Q: The target is a peptidylprolyl isomerase from Cyclophyllidea: MLLTLAVGLVCVAGLNAEKLKEVEVEILGVPCRKFVQKGDYVHVFYVGRLYESKKQFDSNVGGEPIRITVGGGQVIAGWEEGLVGTCEGERRRLRIPSSMGYGARGYGDLIPPDSDLEFDIEVVRIDKRKEEF

The starting nanobody, numbered sequentially, is: QVQLVESGGGLVQAGGSLRLSCTASGYTLSSSDVAWYRQAPGKERELVAAITTSGTTNYADSVKGRFTISRDNTKNTVSLQMDSLKPEDTAVYYCNAIKRERGGPVKDEFWGQGTQVTVSS

Co-folded model of the target and the binder:
Amino acid sequence: MLLTLAVGLVCVAGLNAEKLKEVEVEILGVPCRKFVQKGDYVHVFYVGRLYESKKQFDSNVGGEPIRITVGGGQVIAGWEEGLVGTCEGERRRLRIPSSMGYGARGYGDLIPPDSDLEFDIEVVRIDKRKEEF
Amino acid sequence: QVQLVESGGGLVQAGGSLRLSCTASGYTLSSSDVAWYRQAPGKERELVAAITTSGTTNYADSVKGRFTISRDNTKNTVSLQMDSLKPEDTAVYYCNAIKRERGGPVKDEFWGQGTQVTVSS
């Protein structure tokens, strides 16, 4: 007796995952020796995607890593939160609510208004900032 | 040094029109996403309209059909045409630009000083 399960393909335009409320961090990594702290300079490779569609909007993989100062306000808030505690050599997946990304305005042609974001990041180097106090 | 300067604000009667302009010095706006925000007394600053480098536009629901954002790269300006003005549109209007040298996470943001728009009933 062969049981055949009919797989109904339901095409639902706009099927969405629940909107994110906070940064979710998934560590894709190796053991950690050196951690990102506020004030550090970090060298990062990344792939950025829209969270719901998984459509890629940006990447520097295959080029040079970007260098950013953590806690300096020069990146979206979700990156500032998601980088702290990241190890040198660690890969992370950051799921960033739109309020900690580009919010209601969106950005460019590829990030619509109110877009939750997903980044795969790799911190390839941490230059520790010397505290002055 | 990047400086954004708004102009074109003023007093206008309800139903009237104003055209705001945002001009940059020390930087070329054609490489920036530009937005207009507004802040009324006692309220938080809110997005009004945005225009991308390619000309894609986005508007707050409260202004759709009445306001038009446009870009003139030959004059290094972005303008906000405001028609059918209502007393609720009374606010300080701010120009905002984000320029990007690299990828999506970097945010190099600049604000103008603001221009007052007052709509009388």
């Amino acid at each position: 007796m062969l049981l055949t399960l009919a797989v109904g393909l339901v095409c639902v335009a706009g099927l969405n995952a629940e909107k994110l409320k906070e940064v979710e961090v998934e560590i894709l990594g190796v053991p950690c020796r050196k951690f990102v702290q506020k004030g550090d300079y970090v060298h990062v490779f990344y792939v950025g995607r829209l969270y719901e569609s998984k459509k890629q909007f940006d990447s520097n993989v295959g080029g040079e890593p970007i260098r950013i100062t953590v806690g300096g306000g020069q990146v979206i808030a979700g990156w500032e939160e998601g980088l702290v505690g990241t190890c040198e050599g660690e890969r992370r997946r950051l799921r960033i609510p739109s309020s900690m990304g580009y919010g209601a305005r969106g950005y460019g042609d590829l990030i619509p208004p109110d877009s939750d974001l997903e980044f795969d990041i790799e911190v390839v180097r941490i230059d520790k900032r010397k505290e002055e106090f | 040094q990047v400086q954004l300067v708004e102009s074109g604000g003023g007093l206008v009667q309800a139903g009237g029109s104003l055209r705001l302009s945002c001009t940059a010095s020390g930087y070329t706006l054609s490489s920036s996403d530009v937005a207009w925000y507004r802040q009324a007394p006692g309220k938080e600053r809110e997005l009004v309209a945005a225009i991308t480098t390619s000309g894609t536009t986005n508007y707050a629901d409260s202004v759709k059909g009445r306001f038009t954002i446009s870009r003139d790269n030959t004059k290094n300006t972005v303008s906000l045409q405001m028609d059918s003005l209502k007393p609720e549109d009374t606010a300080v209007y701010y120009c905002n630009a984000i320029k990007r040298e690299r990828g999506g996470p970097v945010k190099d943001e600049f604000w103008g000083q603001g221009t007052q728009v007052t709509v009388s009933s």

A: All structures and binding outcomes here are computed predictions, not measurements.

Q: How does T56R+R100F+G103H stack up against the starting design?

A: Roughly level in predicted binding. In CDR2, Arg56 makes a salt bridge with target Asp109, where threonine hydrogen-bonded. In CDR3, Phe100 loses arginine's hydrogen bond to target Tyr102, and His103 adds little. Gains and losses may cancel.

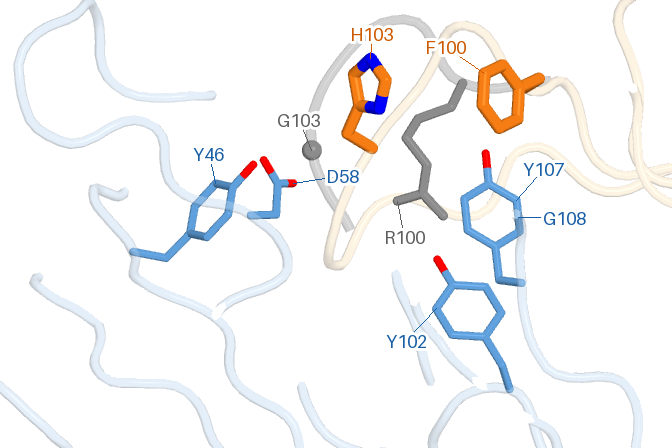
G103H and R100F near target Tyr46, Asp58 and Tyr107, with old side chains gray, new ones orange and target residues blue. The close-ups each come from a single predicted structure, whose polar contacts are dashed; only those that persist from model to model count as bonds in the text.

Q: Tell me what D33V does to affinity.

A: It lowers predicted affinity sharply, leaving no reliable pose. Asp33 in CDR1 hydrogen-bonds to target Arg105 and the Gly108 backbone. Valine's side chain cannot hydrogen-bond, which probably costs the Gly108 link.

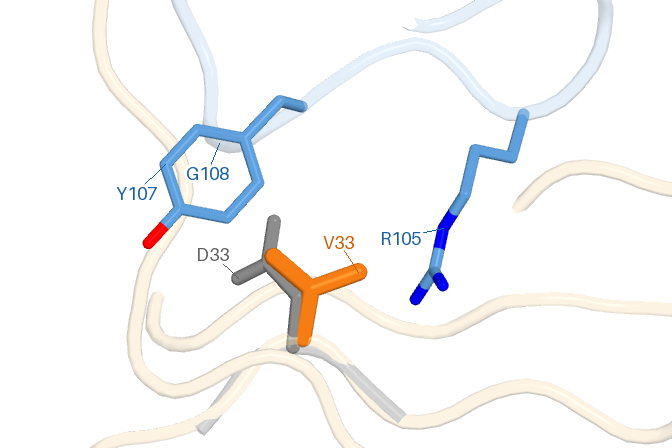
D33V, overlaid on the earlier pose, beside target Arg105, Tyr107 and Gly108.

Q: Does D33E+R100E bring stronger binding?

A: No, predicted binding about matches the baseline. Glu33 loses the Arg105 bond but still reaches the target's Gly108 backbone, suggesting that a carboxylate here is what counts. Glu100 only grazes the target.

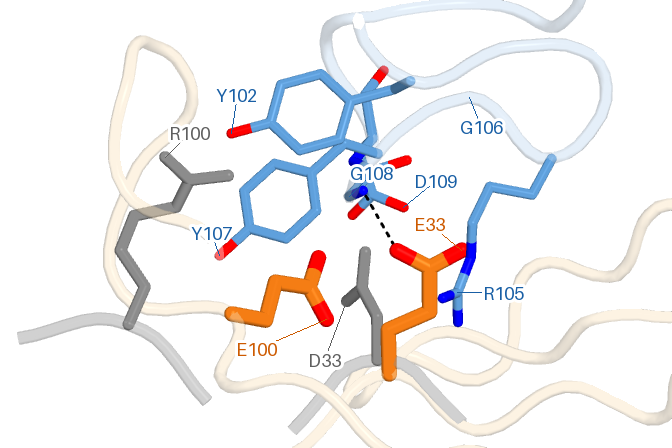
D33E and R100E near target Tyr102, Arg105, Tyr107 and Gly108.

Q: Is R100L an upgrade?

A: More of a sidegrade, as modelled. Leucine gives up the hydrogen bond to target Tyr102 but rests against Tyr107 and Gly108. Arginine seems dispensable here.

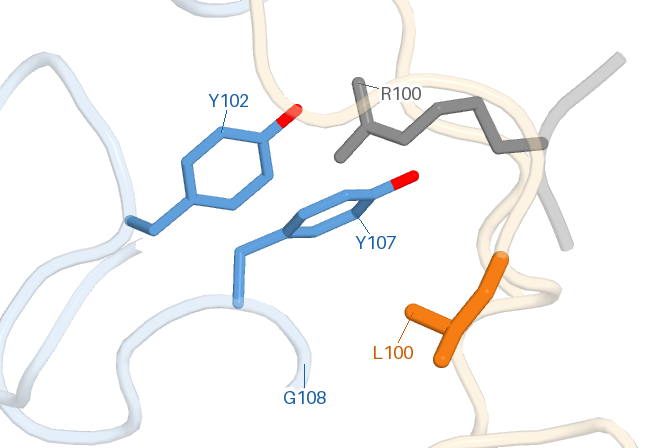
R100L beside target Tyr102, Tyr107 and Gly108.

Q: I only have budget for mutants that improve binding. Does T52N+G104I qualify?

A: It qualifies; predicted binding goes up, making this the baseline. Asn52 in CDR2 adds a hydrogen bond to target Asp109. Ile104 in CDR3 keeps glycine's backbone bonds while laying a hydrophobic side chain against target Phe57, Asp58 and Tyr107. Either substitution could be responsible.

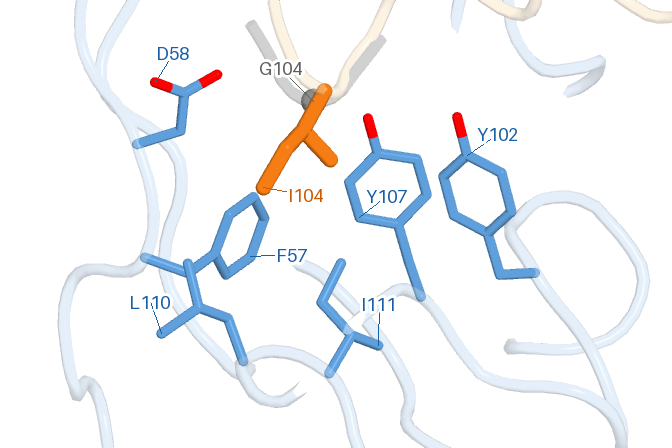
G104I among target Phe57, Asp58, Tyr102 and Tyr107.

Q: How does N52D+S54K+R102L compare with that baseline?

A: Far behind in predicted binding, with no dependable pose. The binder's Asn52 and Ser54 both hydrogen-bond to target Asp109, and its Arg102 to the Arg67 backbone. All those side chains change together, so blame is hard to assign.

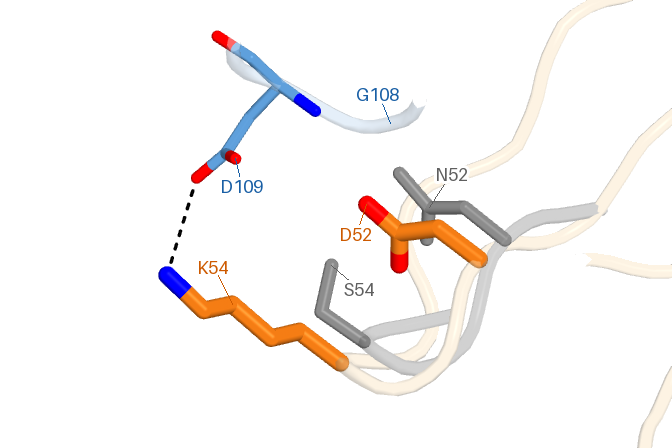
N52D and S54K beside target Gly108 and Asp109.

Q: What does N58I+R102T+K107N do to affinity?

A: Predicted affinity plunges, and the placement is uncertain. Isoleucine cannot copy Asn58's hydrogen bond to the target's Ala104 backbone. The shorter Thr102 and Asn107 may fall short of target Arg67 and Tyr102, respectively.

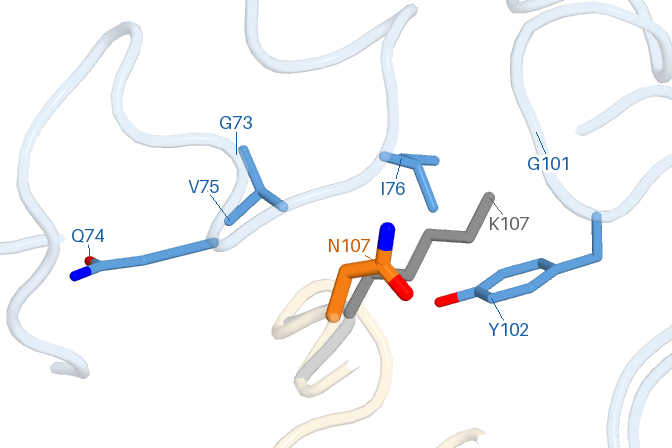
K107N near target Gln74, Ile76 and Tyr102.

Q: Does N52D alone strengthen binding?

A: No, predicted binding weakens, and no trustworthy pose emerges. Aspartate removes a hydrogen-bond donor and puts negative charge beside target Asp109, so repulsion is a likely cause.

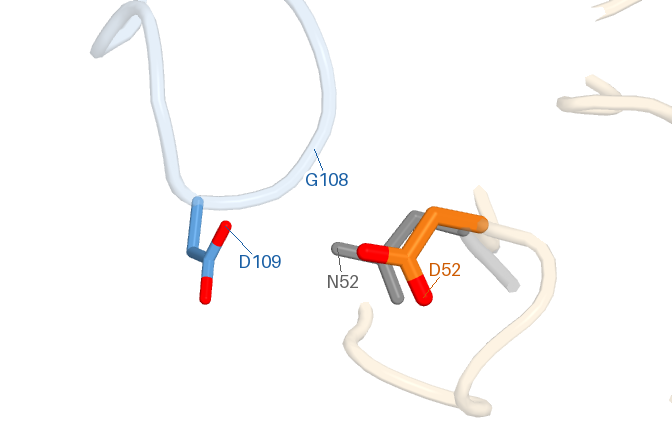
N52D beside target Gly108 and Asp109.

Q: Is I98L+V106F+D108N, all in CDR3, an upgrade?

A: Yes, a large predicted upgrade, and it becomes the baseline. Val106 only skims target Ile66, Ile68, Gln74 and Val75, whereas phenylalanine presses against them. Leu98 picks up target Tyr107, and Asn108 makes no lasting contact. Filling that largely hydrophobic patch is a plausible explanation, though not an isolated one.

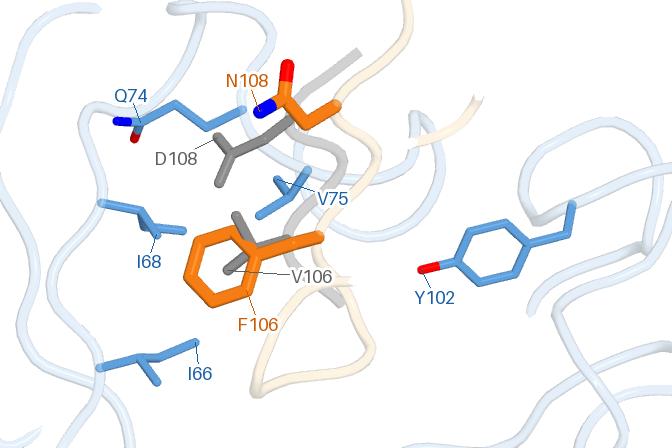
V106F and D108N with target Ile66, Ile68, Gln74 and Val75.

Q: Does N52T+I104G+F106V earn a place in my budget?

A: It doesn't; predicted binding falls steeply. These reversions remove the hydrogen bond from position 52 to target Asp109, the packing of 104 on Phe57 and Tyr107, and most of 106's contact with the hydrophobic patch. Backbone bonds at 104 remain but apparently cannot compensate.

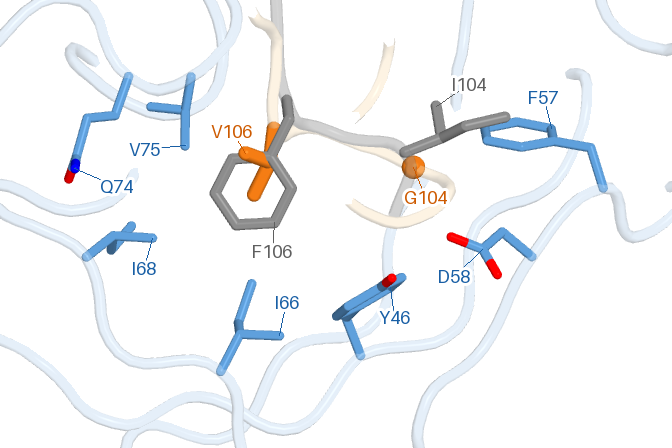
I104G and F106V near target Phe57, Asp58, Ile68 and Val75.

Q: How does A35G+L98K+F106I stack up?

A: Far behind, by prediction, without a credible pose. Lys98 would bring positive charge beside target Arg105, where leucine packs, and Ile106 may cover less than phenylalanine. Ala35 in CDR1 hardly touches the target, so contacts say little about its substitution.

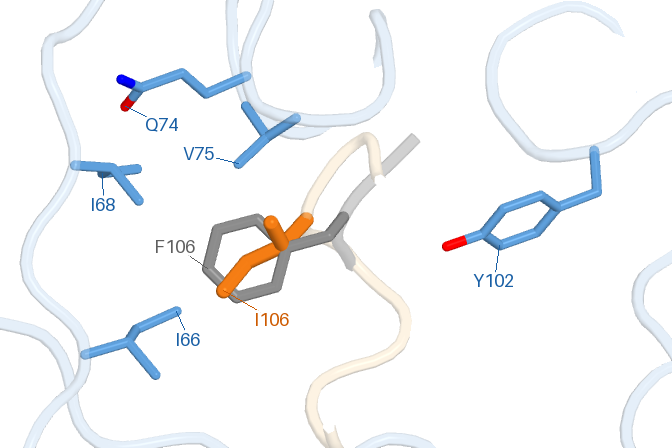
F106I beside target Ile66, Ile68, Gln74 and Val75.

Q: Tell me what V34T+G103S does to affinity.

A: It leaves predicted affinity about unchanged. Binder position 34 only brushes target Arg105 either way. Ser103 gains a hydrogen bond to target Tyr46, with no evident benefit.

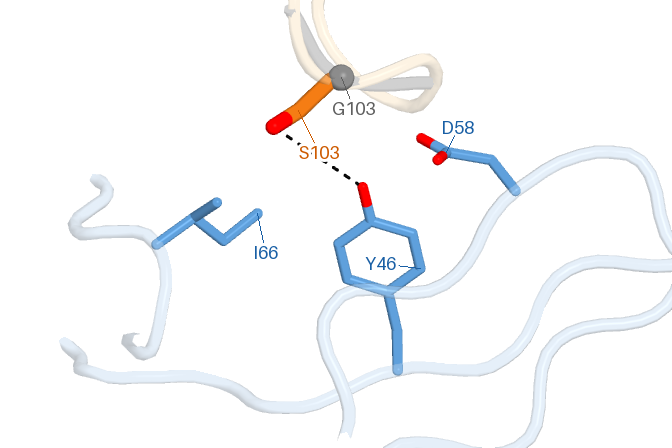
G103S near target Tyr46, Asp58 and Ile66.

Q: Does G103S+P105M bring stronger binding?

A: No, modelled binding weakens. Met105 keeps proline's packing on target Tyr46, Ile66, Val75 and Trp79, but loses a backbone bond to Tyr102, which the binder's Ile104 also stops packing against. Since G103S is tolerated in the previous mutant, I suspect that proline's rigid ring helps shape the loop.

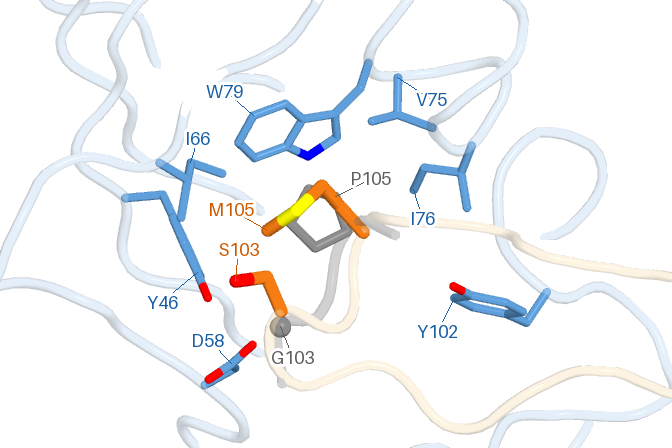
P105M and G103S near target Tyr46, Val75, Trp79 and Tyr102.

Q: Is R100L an upgrade on the present baseline?

A: Yes, a predicted upgrade, and it is carried forward. Arg100 now only packs against target Tyr107; Leu100 does that and adds a backbone hydrogen bond to it. Arginine no longer has a Tyr102 bond to lose, which may explain why this substitution was neutral earlier.

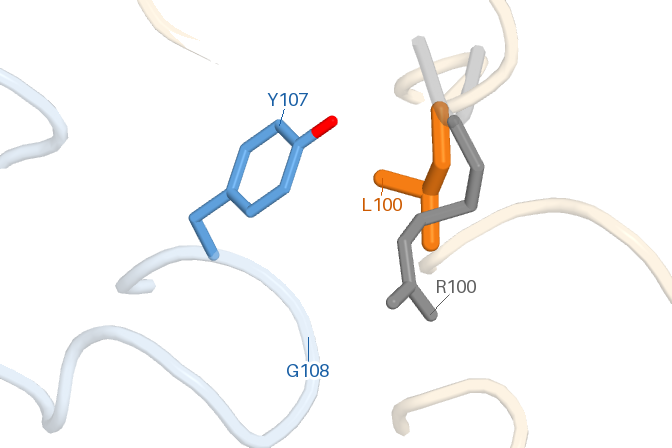
R100L beside target Tyr107 and Gly108.

Q: Does D33N+L100P+I104S qualify for my budget?

A: It doesn't; computed binding drops heavily, and the pose is unresolved. Asn33 removes a charge near target Arg105, and Pro100 lacks the backbone NH that might bond to Tyr107. Small, polar Ser104 would vacate the pocket lined by target Phe57, Tyr102, Ile111 and Phe119. Any of these could hurt.

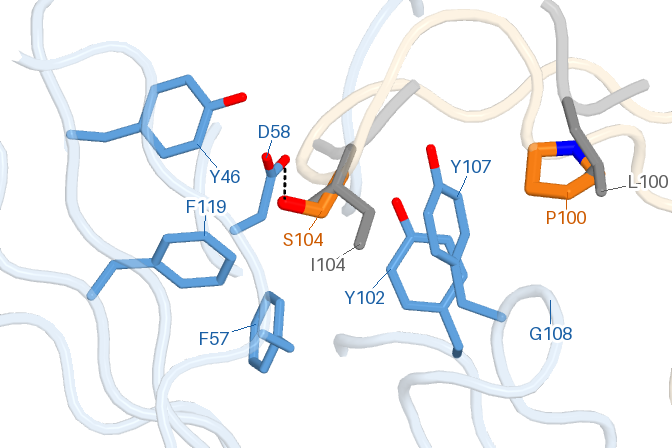
I104S and L100P near target Phe57, Tyr102, Tyr107 and Phe119.

Q: How does N58H+N96S+N108D compare?

A: Ahead in predicted binding, so it becomes the baseline. Ser96 in CDR3 keeps a hydrogen bond to target Arg105 and adds one through its backbone. His58 in CDR2 stays against target Pro113 but loses the Ala104 bond, while Asp108 merely grazes target Gln74. The firmer hold on Arg105 may help, but credit cannot be separated.

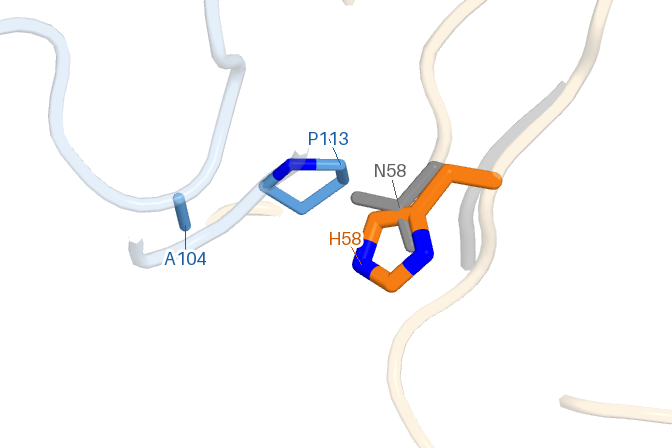
N58H beside target Ala104 and Pro113.

Q: What does N52S+I104G+F106V do to affinity?

A: It lowers predicted affinity greatly. Ser52 scarcely reaches target Asp109, while Gly104 and Val106 retain backbone bonds but lose their hydrophobic packing. As in the similar mutant earlier, smaller side chains seem to leave the site underfilled.

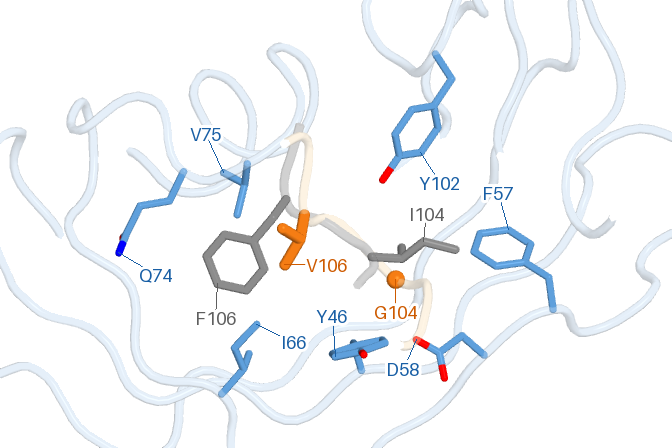
I104G and F106V near target Tyr46, Phe57, Val75 and Tyr102.

Q: Which design is best overall?

A: The one carrying T52N+N58H+N96S+I98L+R100L+G104I+V106F, predicted to bind far better than the start, with a confidently modelled interface: QVQLVESGGGLVQAGGSLRLSCTASGYTLSSSDVAWYRQAPGKERELVAAINTSGTTHYADSVKGRFTISRDNTKNTVSLQMDSLKPEDTAVYYCSALKLERGIPFKDEFWGQGTQVTVSS

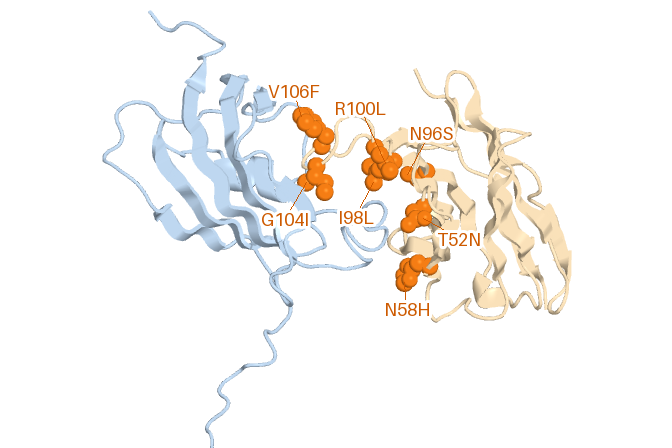
The whole final complex, with the target pale blue, the binder pale orange and side chains that differ from the start as orange spheres.

Q: What does this target want from a binder?

A: The predictions favor a hydrophobic CDR3 tip: Ile104 among target Phe57, Tyr102, Tyr107, Ile111 and Phe119, Pro105 against Trp79, and Phe106 over Ile68 and Val75. Backbone hydrogen bonds from binder positions 105 and 107 to target Ile76 and Gln74 secure it, and leucines at 98 and 100 cover target Tyr107.

Around that core, they favor polar partners for the target loop from Arg105 to Asp109: an acidic residue at 33, Ser96 and Glu109 toward target Arg105, and neutral hydrogen-bond donors at 52 and 54 toward target Asp109. Framework Leu47 and CDR2 His58 add packing on target Ala104 and Pro113, respectively.

They disfavor valine at 33 and aspartate at 52. On evidence from combined substitutions only, they also disfavor shrinking 104 and 106, replacing Pro105 with methionine, or putting lysine at 98.